# A nanobody interface on a HEAT repeat domain-containing protein

The target, from a HEAT repeat domain-containing protein, had the sequence: MKLSEILNKDDKALFSVCLKVLGETEFNKVKAKAIAAALHCAKDSSELKKVNIARRAINSVLTAELKRKGITNWRQLLNK

The starting binder, a 120-residue nanobody, had the sequence: QVQLQESGGGLVQAGGSLRLSCAASGSNVEYNVMGWYRQAPGKQRELLASILPGGQAIYADSVKDRFTISRDNAKNTVYLQINSLKPEDTAVYYCNSLDINDIYYPEEYWGQGTQVTVSS

Modelled complex:
Amino acid sequence: MKLSEILNKDDKALFSVCLKVLGETEFNKVKAKAIAAALHCAKDSSELKKVNIARRAINSVLTAELKRKGITNWRQLLNK
Amino acid sequence: QVQLQESGGGLVQAGGSLRLSCAASGSNVEYNVMGWYRQAPGKQRELLASILPGGQAIYADSVKDRFTISRDNAKNTVYLQINSLKPEDTAVYYCNSLDINDIYYPEEYWGQGTQVTVSS
């Protein structure tokens, strides 16, 4: 599964914010958790539904982690 | 070059157990999302379990009470303990490695598979 083929502009921006906020080591751990969640959530879905389910699972894990760090409006960090 | 070699399959009576092994070379299982899948004849490949770089395991609901994924970093090997086997567990079992080092382009690798056959 190639993330670049399923991620849109907002998804990639979220990745960038997570990398900046968490640092490389912690971001890699959260990324692994997000990808695993996507794989397990999408396992029984059609190919088209798999892409949408995977994107939602990834975004849910990442935004939850930012929320734990006190960041509820991550888009405001894109220009910092 | 990443290579994954499964072993430990075979013929087993219902109610029995097997431990499958996946020996990796060319990559470090500790830093990958490692997974076990199975595919029965005429069925789609099914994700059973994953183990994360931090050691957390995630299971499909259908197998979580009977299967255990584990990892031995020193041997660069991932295991799947499959207990209380049923005839419907008969399938080829595949090891999967997902290298997530690249931010946008995870690299996926598969083993050749090991056959598990459960007789009644």

The site was mostly helical. The binder's CDR3 lay against target Leu3, Ser4, Lys12, Phe15, Lys31, Ala32 and Ile35, while CDR1, CDR2 and the framework covered the target from Ala32 to His40. Residues are numbered sequentially along each chain, not by an antibody scheme, and belong to the binder unless introduced as the target's. All structures and outcomes described here were model predictions, and none came from experiment. Each mutant was compared with its parent, the best design up to that point.

## CDR2 and CDR3 along the target helices

The first mutant, L52E+Y59R+D102T, replaced Leu52, which rested on target Lys33, along with two residues that grazed target His40 and Lys31. Computed binding fell sharply, and no reliable pose emerged. Glutamate might have paired with the lysine's charge, but leucine perhaps suited its hydrocarbon stem better.

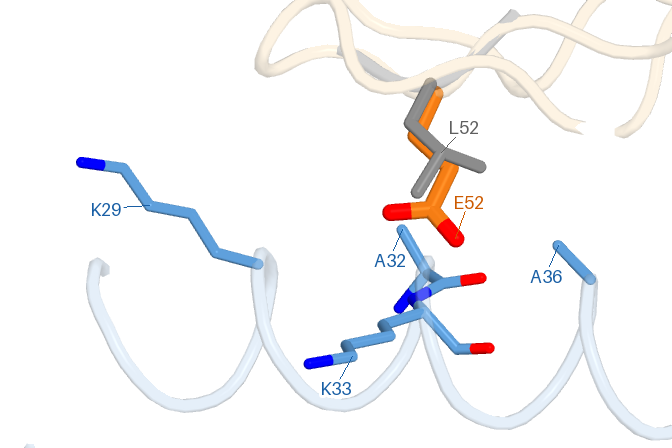
L52E overlaid on the parent's pose, with the old side chain gray, the new one orange, and target Lys29, Ala32, Lys33 and Ala36 blue. Only one of the repeated predictions is pictured each time, with dashes for its possible hydrogen bonds; the description keeps to bonds found in a majority of the models.

L52F+I58Q+I100V altered Leu52 again, Ile58 on target His40, and Ile100 against target Lys31, Ala32 and Ile35. It was expected to be a much weaker binder. The complex could not be placed with confidence, though polar glutamine and shorter valine may both have cost nonpolar contact.

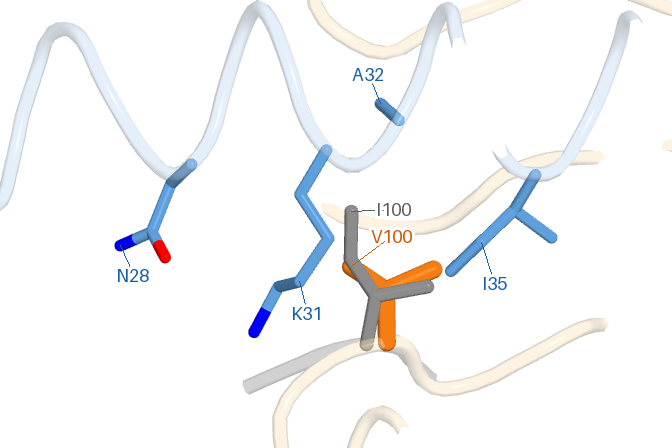
I100V overlaid on the parent's pose, beside target Asn28, Lys31, Ala32 and Ile35.

S50G+L98A+Y105R replaced a serine hydrogen-bonded to target His40, a leucine brushing target Ile35 and Leu39, and a tyrosine on target Ser4. The combination was predicted to diminish binding greatly. With no dependable pose, the missing serine hydroxyl was only one candidate cause.

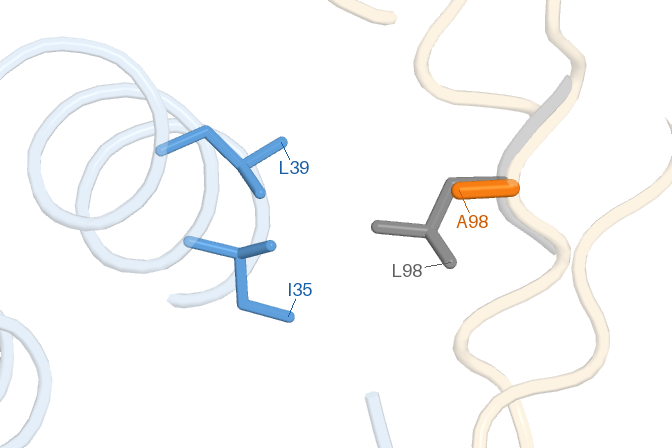
L98A overlaid on the parent's pose, near target Ile35 and Leu39.

In D102G+P106I, the outgoing aspartate had skimmed target Lys31 and the proline had sat on target Leu3. Computed binding went up, and this mutant became the parent. The Gly102 backbone hydrogen-bonded to target Lys31, and Ile106 reached target Met1, Leu3 and Ile35. Ile100 and Asn101 also engaged target Asn28, and Ile103 reached target Leu19, although Ser50 kept only its hydrogen bond to target His40. Glycine's flexibility and isoleucine's branched surface may together have seated the loop more closely.

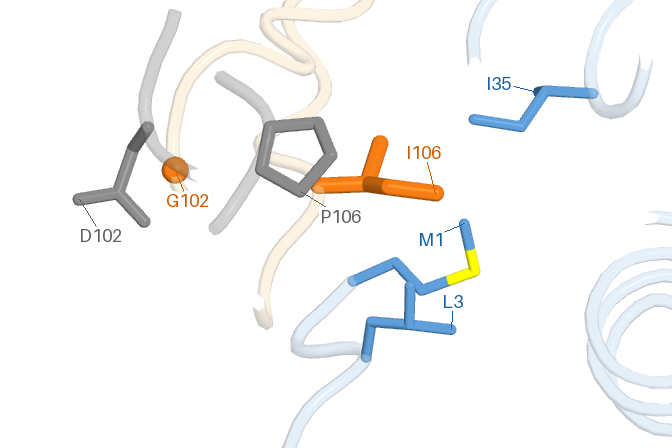
P106I and D102G, with target Met1, Leu3 and Ile35.

V33T+L52I made conservative substitutions at the residues lying on target Ala32 and Lys33. Predicted binding dropped steeply, leaving no trustworthy pose. This patch may have tolerated poorly either an added hydroxyl or a shifted branch point.

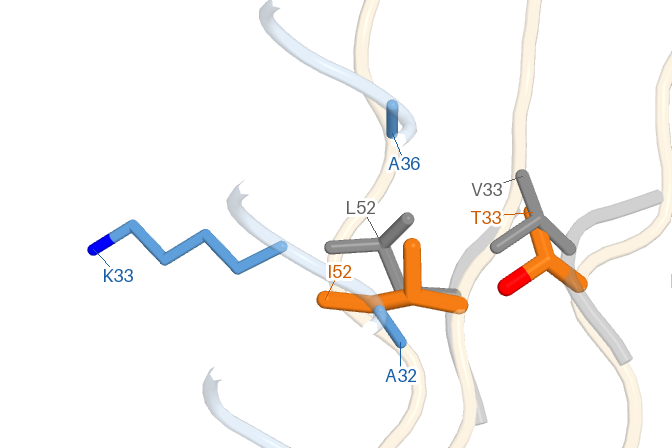
L52I and V33T beside target Ala32, Lys33 and Ala36.

## The target's N-terminus

L52D+I106D placed carboxylates where Leu52 met target Lys33 and Ile106 met target Met1, Leu3 and Ile35. A far weaker binder was expected. Its pose was uncertain, but burying a charge among nonpolar side chains would plausibly have been costly.

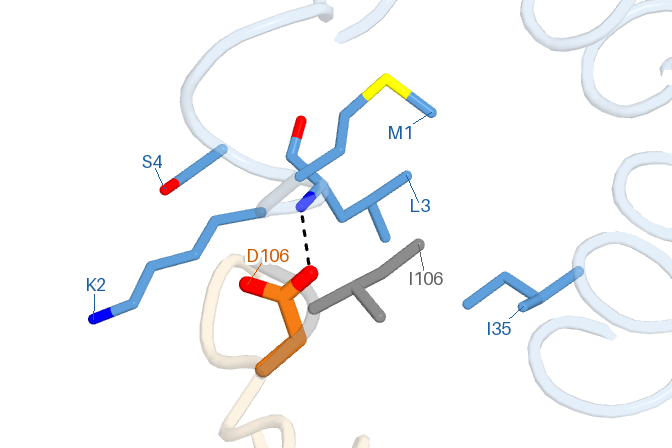
I106D with target Met1, Lys2, Leu3, Ser4 and Ile35.

I106F+E108V enlarged the same isoleucine and removed a negative charge close to target Glu47. Computed binding went down. Phe106 formed a main-chain hydrogen bond with target Met1 and touched target Met1 and Leu3, but not Ile35, while Val108 only grazed target Met1. Contacts with target Asn28 and Leu7 also disappeared. The ring may have displaced the loop enough to outweigh any relief of charge repulsion.

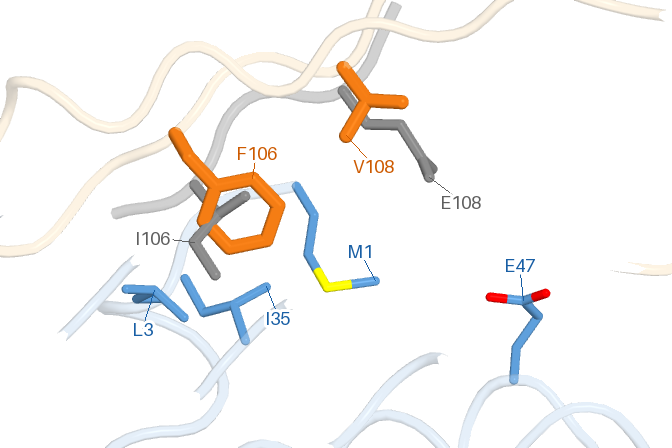
I106F and E108V with target Met1, Leu3, Ile35 and Glu47.

## The surfaces around target His40 and Phe15

S50K+Y59R+I103L changed two neighbours of target His40, together with Ile103, which nestled against target Phe15, Leu19 and Phe27. These substitutions were predicted to diminish binding severely. No convincing complex formed, possibly because two long cations suited this lysine-rich target poorly, or because leucine fitted the nonpolar cluster less well.

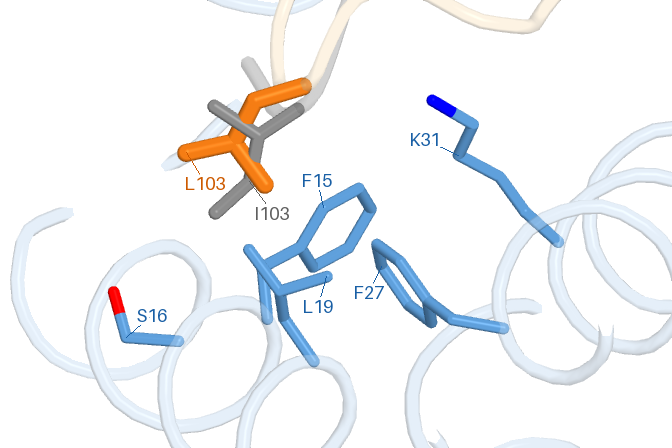
I103L among target Phe15, Ser16, Leu19, Phe27 and Lys31.

S50G+L52W+L98F removed the hydroxyl bonded to target His40 and put rings in place of the leucines on target Lys33 and near target Ile35 and Leu39. Modelled binding was much weaker, with no settled pose. Crowding and the lost hydrogen bond were both plausible reasons.

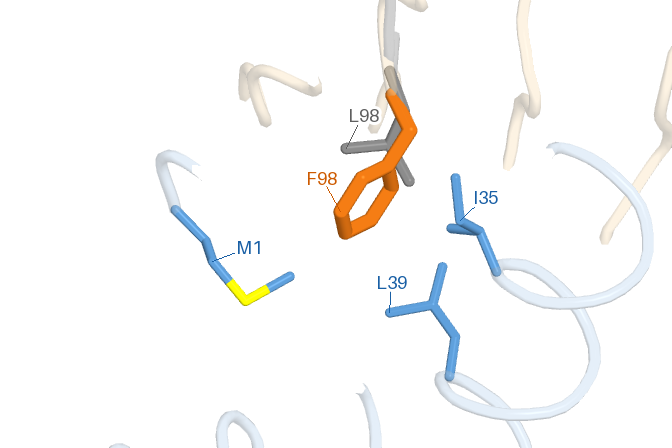
L98F near target Met1, Ile35 and Leu39.

I58L+I100F+I103F exchanged three isoleucines: Ile58 on target Ala36 and His40, Ile100 on target Asn28 and Ala32, and Ile103 in the cluster around target Phe15. Computed binding went far down. The geometry was unresolved, but the rings may have been too bulky for spaces that accommodated isoleucine.

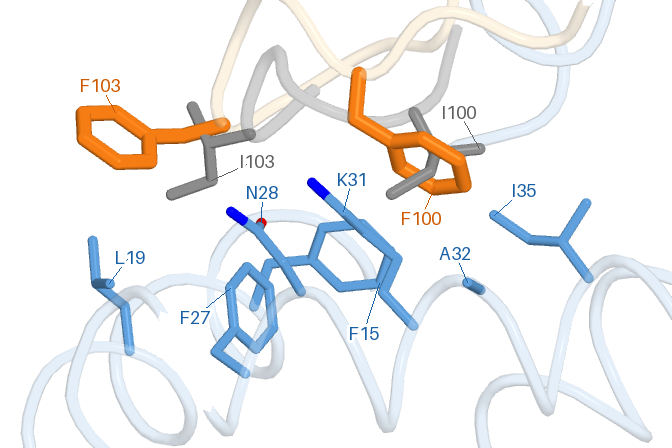
I103F and I100F with target residues including Phe15, Leu19, Phe27, Lys31 and Ala32.

## CDR3 between target Leu3 and Lys31

Y104W+I106P restored the proline beside target Leu3 and enlarged Tyr104, which lay on target Leu7, Lys12 and Phe15 and shared a backbone hydrogen bond with target Ser4. The mutant was expected to bind much more weakly, and it could not be positioned reliably. Proline presumably gave up isoleucine's reach, while tryptophan may have crowded its neighbours.

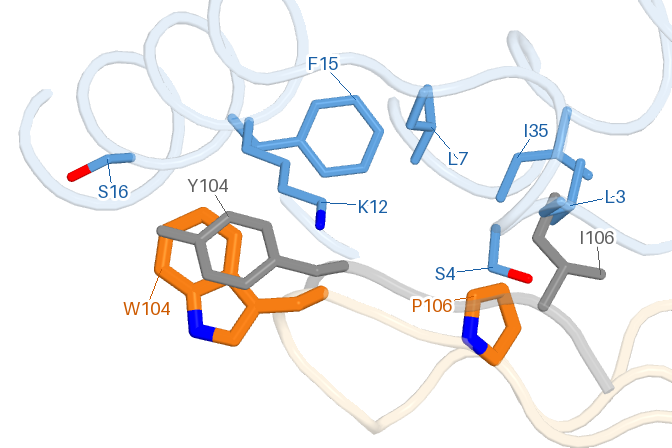
Y104W and I106P with target residues including Leu3, Ser4, Leu7, Lys12 and Phe15.

I58K+Y104F+I106A trimmed those same two CDR3 side chains and put a charge where Ile58 met target Ala36 and His40. A large loss of binding was predicted. No clear pose was available, but removing nonpolar contact at positions 58 and 106 seemed a reasonable explanation.

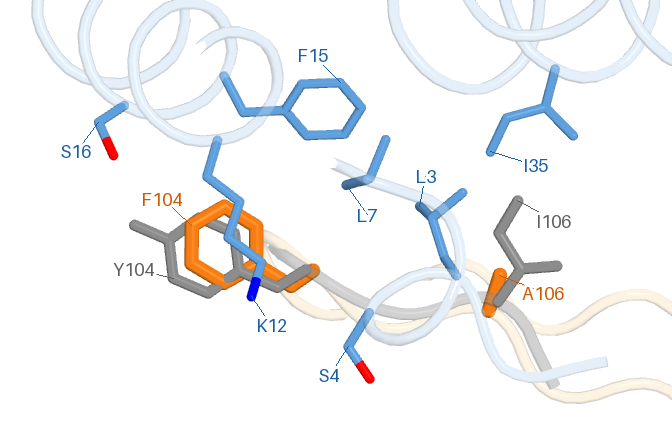
Y104F and I106A with target residues including Leu3, Lys12, Phe15 and Ile35.

L98Y+N101S+Y104F replaced the leucine skirting target Ile35 and Leu39, the asparagine bonded to target Asn28, and the tyrosine on target Leu7, Lys12 and Phe15. It was predicted to boost binding and was carried forward as the parent. Tyr98 lay against target Leu3, Ile35 and Leu39 and hydrogen-bonded to the backbone of target Met1. Ser101 had no lasting contact, and Phe104 kept target Lys12 and Phe15 without the backbone bond. Elsewhere, Leu47 gained target Lys43, Ile103 gained target Ser16, Leu52 took over target Ala36 from Ile58, and Ile100 left target Asn28. Better overall packing may have offset the lost hydrogen bonds, but no single substitution could be credited.

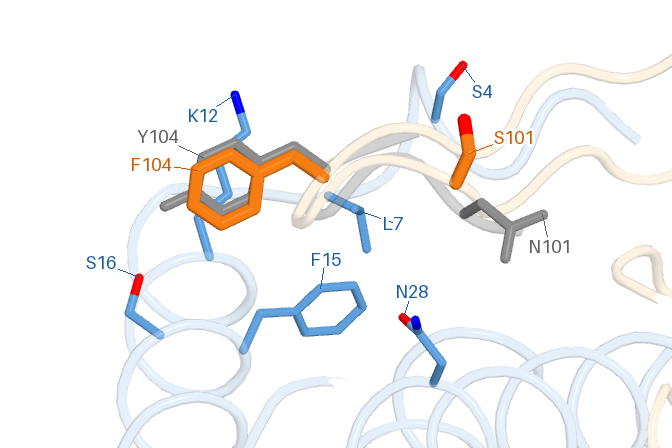
Y104F and N101S with target Ser4, Leu7, Lys12, Phe15, Ser16 and Asn28.

P53Y+I100L+I103L changed the proline on target Ala32, the isoleucine on target Lys31, Ala32 and Ile35, and the isoleucine in the target Phe15 cluster. Computed binding declined steeply. Tyr53 met target Lys29 instead, Leu100 lost target Ile35, and Leu103 lost target Ser16 and a backbone bond to target Lys31. Ile106 and Glu108 also shed contacts, suggesting that the fit depended on isoleucine's branching, proline's compactness, or both.

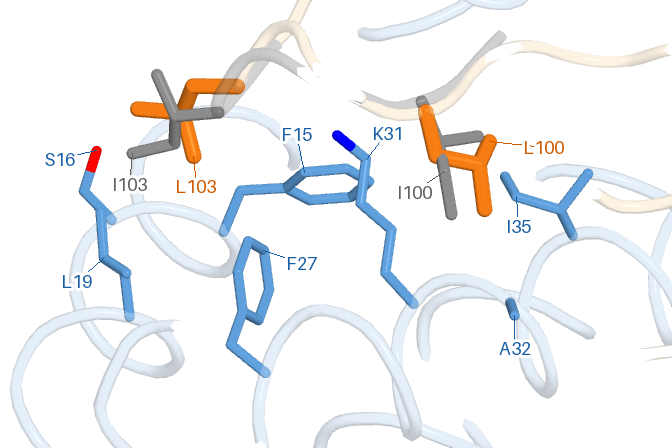
I103L and I100L with target residues including Phe15, Leu19, Phe27, Lys31 and Ile35.

Y98L+F104Y+E108D shortened both side chains that hydrogen-bonded to the backbone of target Met1 and returned a hydroxyl to the ring on target Lys12 and Phe15. This was expected to be a weaker binder. Tyr104 made hydrogen bonds with target Ser4, Lys12 and Ser16, yet Leu98 and Asp108 made only glancing contact, and packing elsewhere on target Lys43, Ala36 and Ser16 was lost. The added polar bonds apparently did not compensate.

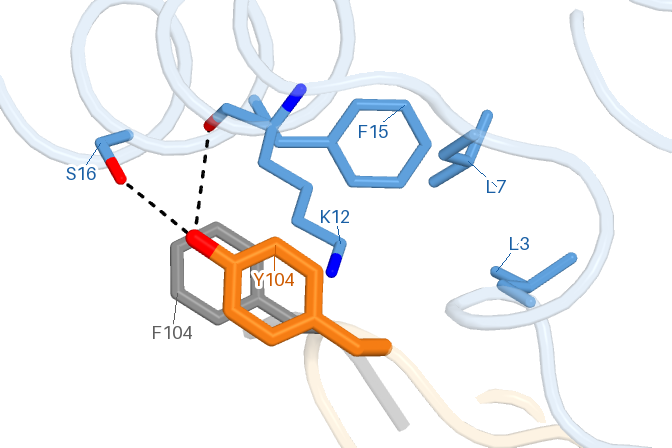
F104Y beside target Leu3, Leu7, Lys12, Phe15 and Ser16.

I58S+Y105F+I106L altered Ile58 on target His40, Tyr105 at the edge of target Lys31, and Ile106 on target Leu3, Ser4, Phe15 and Ile35. Together they were predicted to diminish binding greatly. Neither Ser58 nor Phe105 held a steady contact, Leu106 lost target Phe15 and a backbone bond to target Ser4, and other residues let go of target Met1, Ala36 and Lys43. Both ends of the interface had probably loosened.

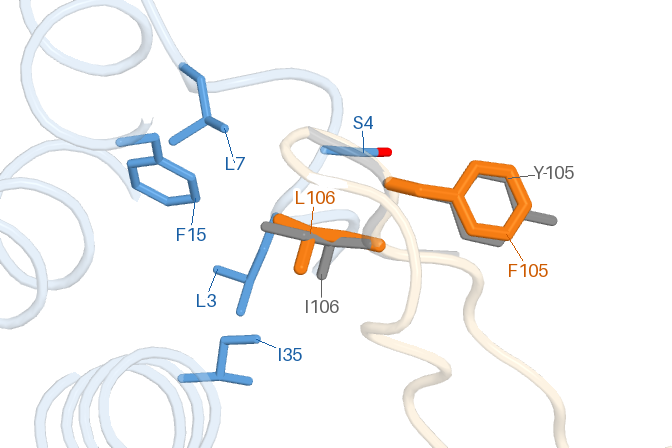
I106L and Y105F with target Leu3, Ser4, Leu7, Phe15 and Ile35.

## CDR1, CDR2 and the framework

Y31F+G54D+Y98L changed two residues with no persistent target contact, plus the tyrosine that engaged target Met1, Leu3, Ile35 and Leu39. Computed binding rose, making this the new parent. Phe31 and Asp54 likewise held no stable contact, Leu98 only brushed target Ile35 and Leu39, and Leu52 and Ile103 lost interactions. The contacts did not explain the gain, but Tyr98 was evidently dispensable in this setting.

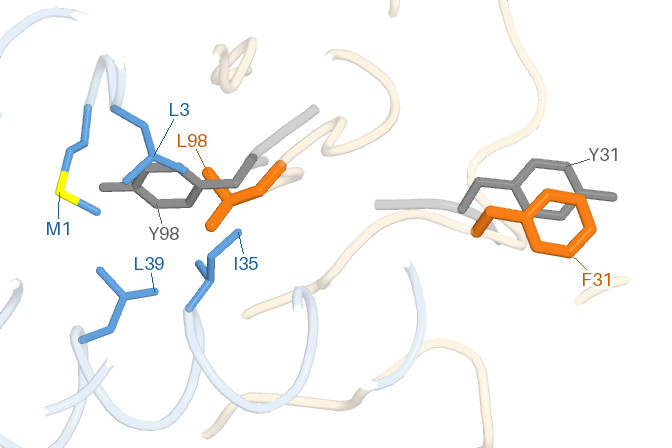
Y98L and Y31F with target Met1, Leu3, Ile35 and Leu39.

E30R+V33I reversed a charge that had no steady partner on the target and enlarged the valine on target Ala32. The result was expected to be a far weaker binder. Arg30 found no partner either, while Ile33 added target Ile35, so contact loss was no explanation. Crowding, or extra positive charge facing a lysine-rich target, may have contributed.

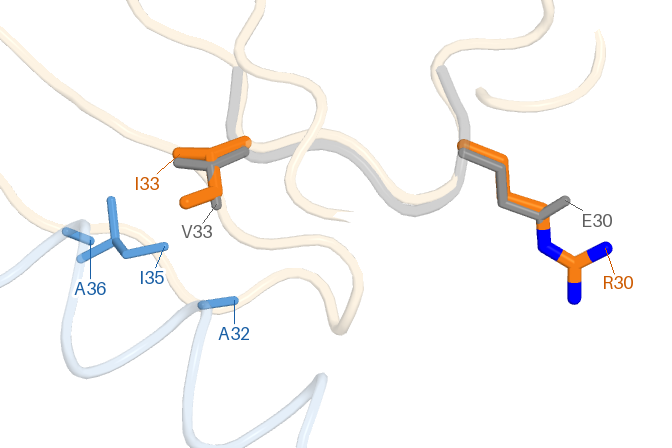
V33I and E30R with target Ala32, Ile35 and Ala36.

S50R+Y59F replaced the serine bonded to target His40 and the tyrosine that grazed it. Computed binding went down sharply. Arg50 lay on target Leu39, Phe59 made no lasting contact, and Leu47 lost target Leu39, His40 and Lys43, although Ile103 regained its backbone bond to target Lys31. The long arginine probably pushed the framework away from the helix.

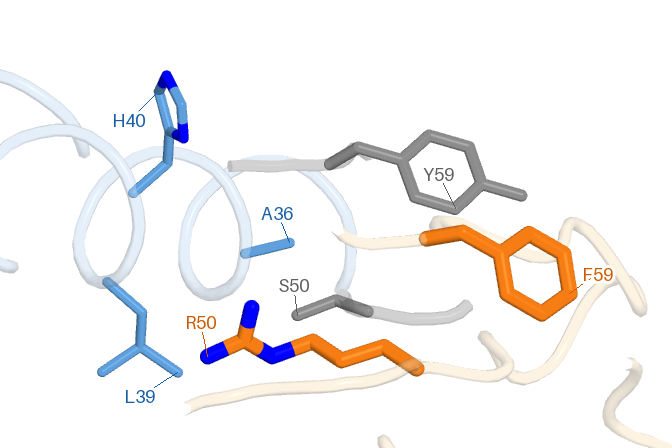
S50R and Y59F beside target Ala36, Leu39 and His40.

## The complete interface

The best design was the Y31F+G54D+Y98L mutant, with the sequence: QVQLQESGGGLVQAGGSLRLSCAASGSNVEFNVMGWYRQAPGKQRELLASILPDGQAIYADSVKDRFTISRDNAKNTVYLQINSLKPEDTAVYYCNSLDISGIFYIEEYWGQGTQVTVSS

It differed from the start by Y31F+G54D+N101S+D102G+Y104F+P106I and was expected to be a much stronger binder, with a confidently modelled interface.

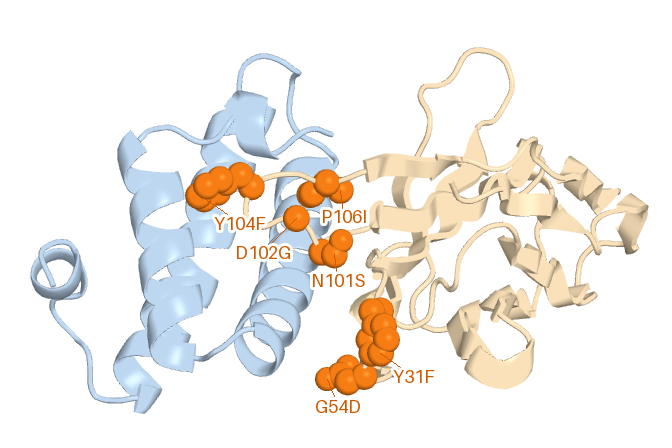
The final complex, with the target pale blue, the binder pale orange, and side chains that differ from the start as orange spheres.

The predictions favored a closely fitted, largely nonpolar CDR3: Ile100 on target Lys31, Ala32 and Ile35; Ile103 on target Phe15, Leu19 and Phe27; Phe104 on target Lys12 and Phe15; and Ile106 on target Leu3 and Ile35. The backbones of Ile100 and Gly102 supplied hydrogen bonds to target Lys31. Along the target from Ala32 to Lys43, the preference was for modest aliphatic side chains, namely Val33, Leu47, Leu52, Pro53, Ile58 and Ala60, with a small Ser50 bonded to target His40.

The predictions disfavored mutants carrying charges at positions 50, 52, 58 or 106, or aromatic rings at positions 52, 53, 100, 103 or 106. Even swaps between leucine and isoleucine accompanied large computed losses. Because substitutions always came in groups, these preferences remained inferences, but they pointed toward preserving side-chain shape rather than simply adding bulk or hydrogen bonds.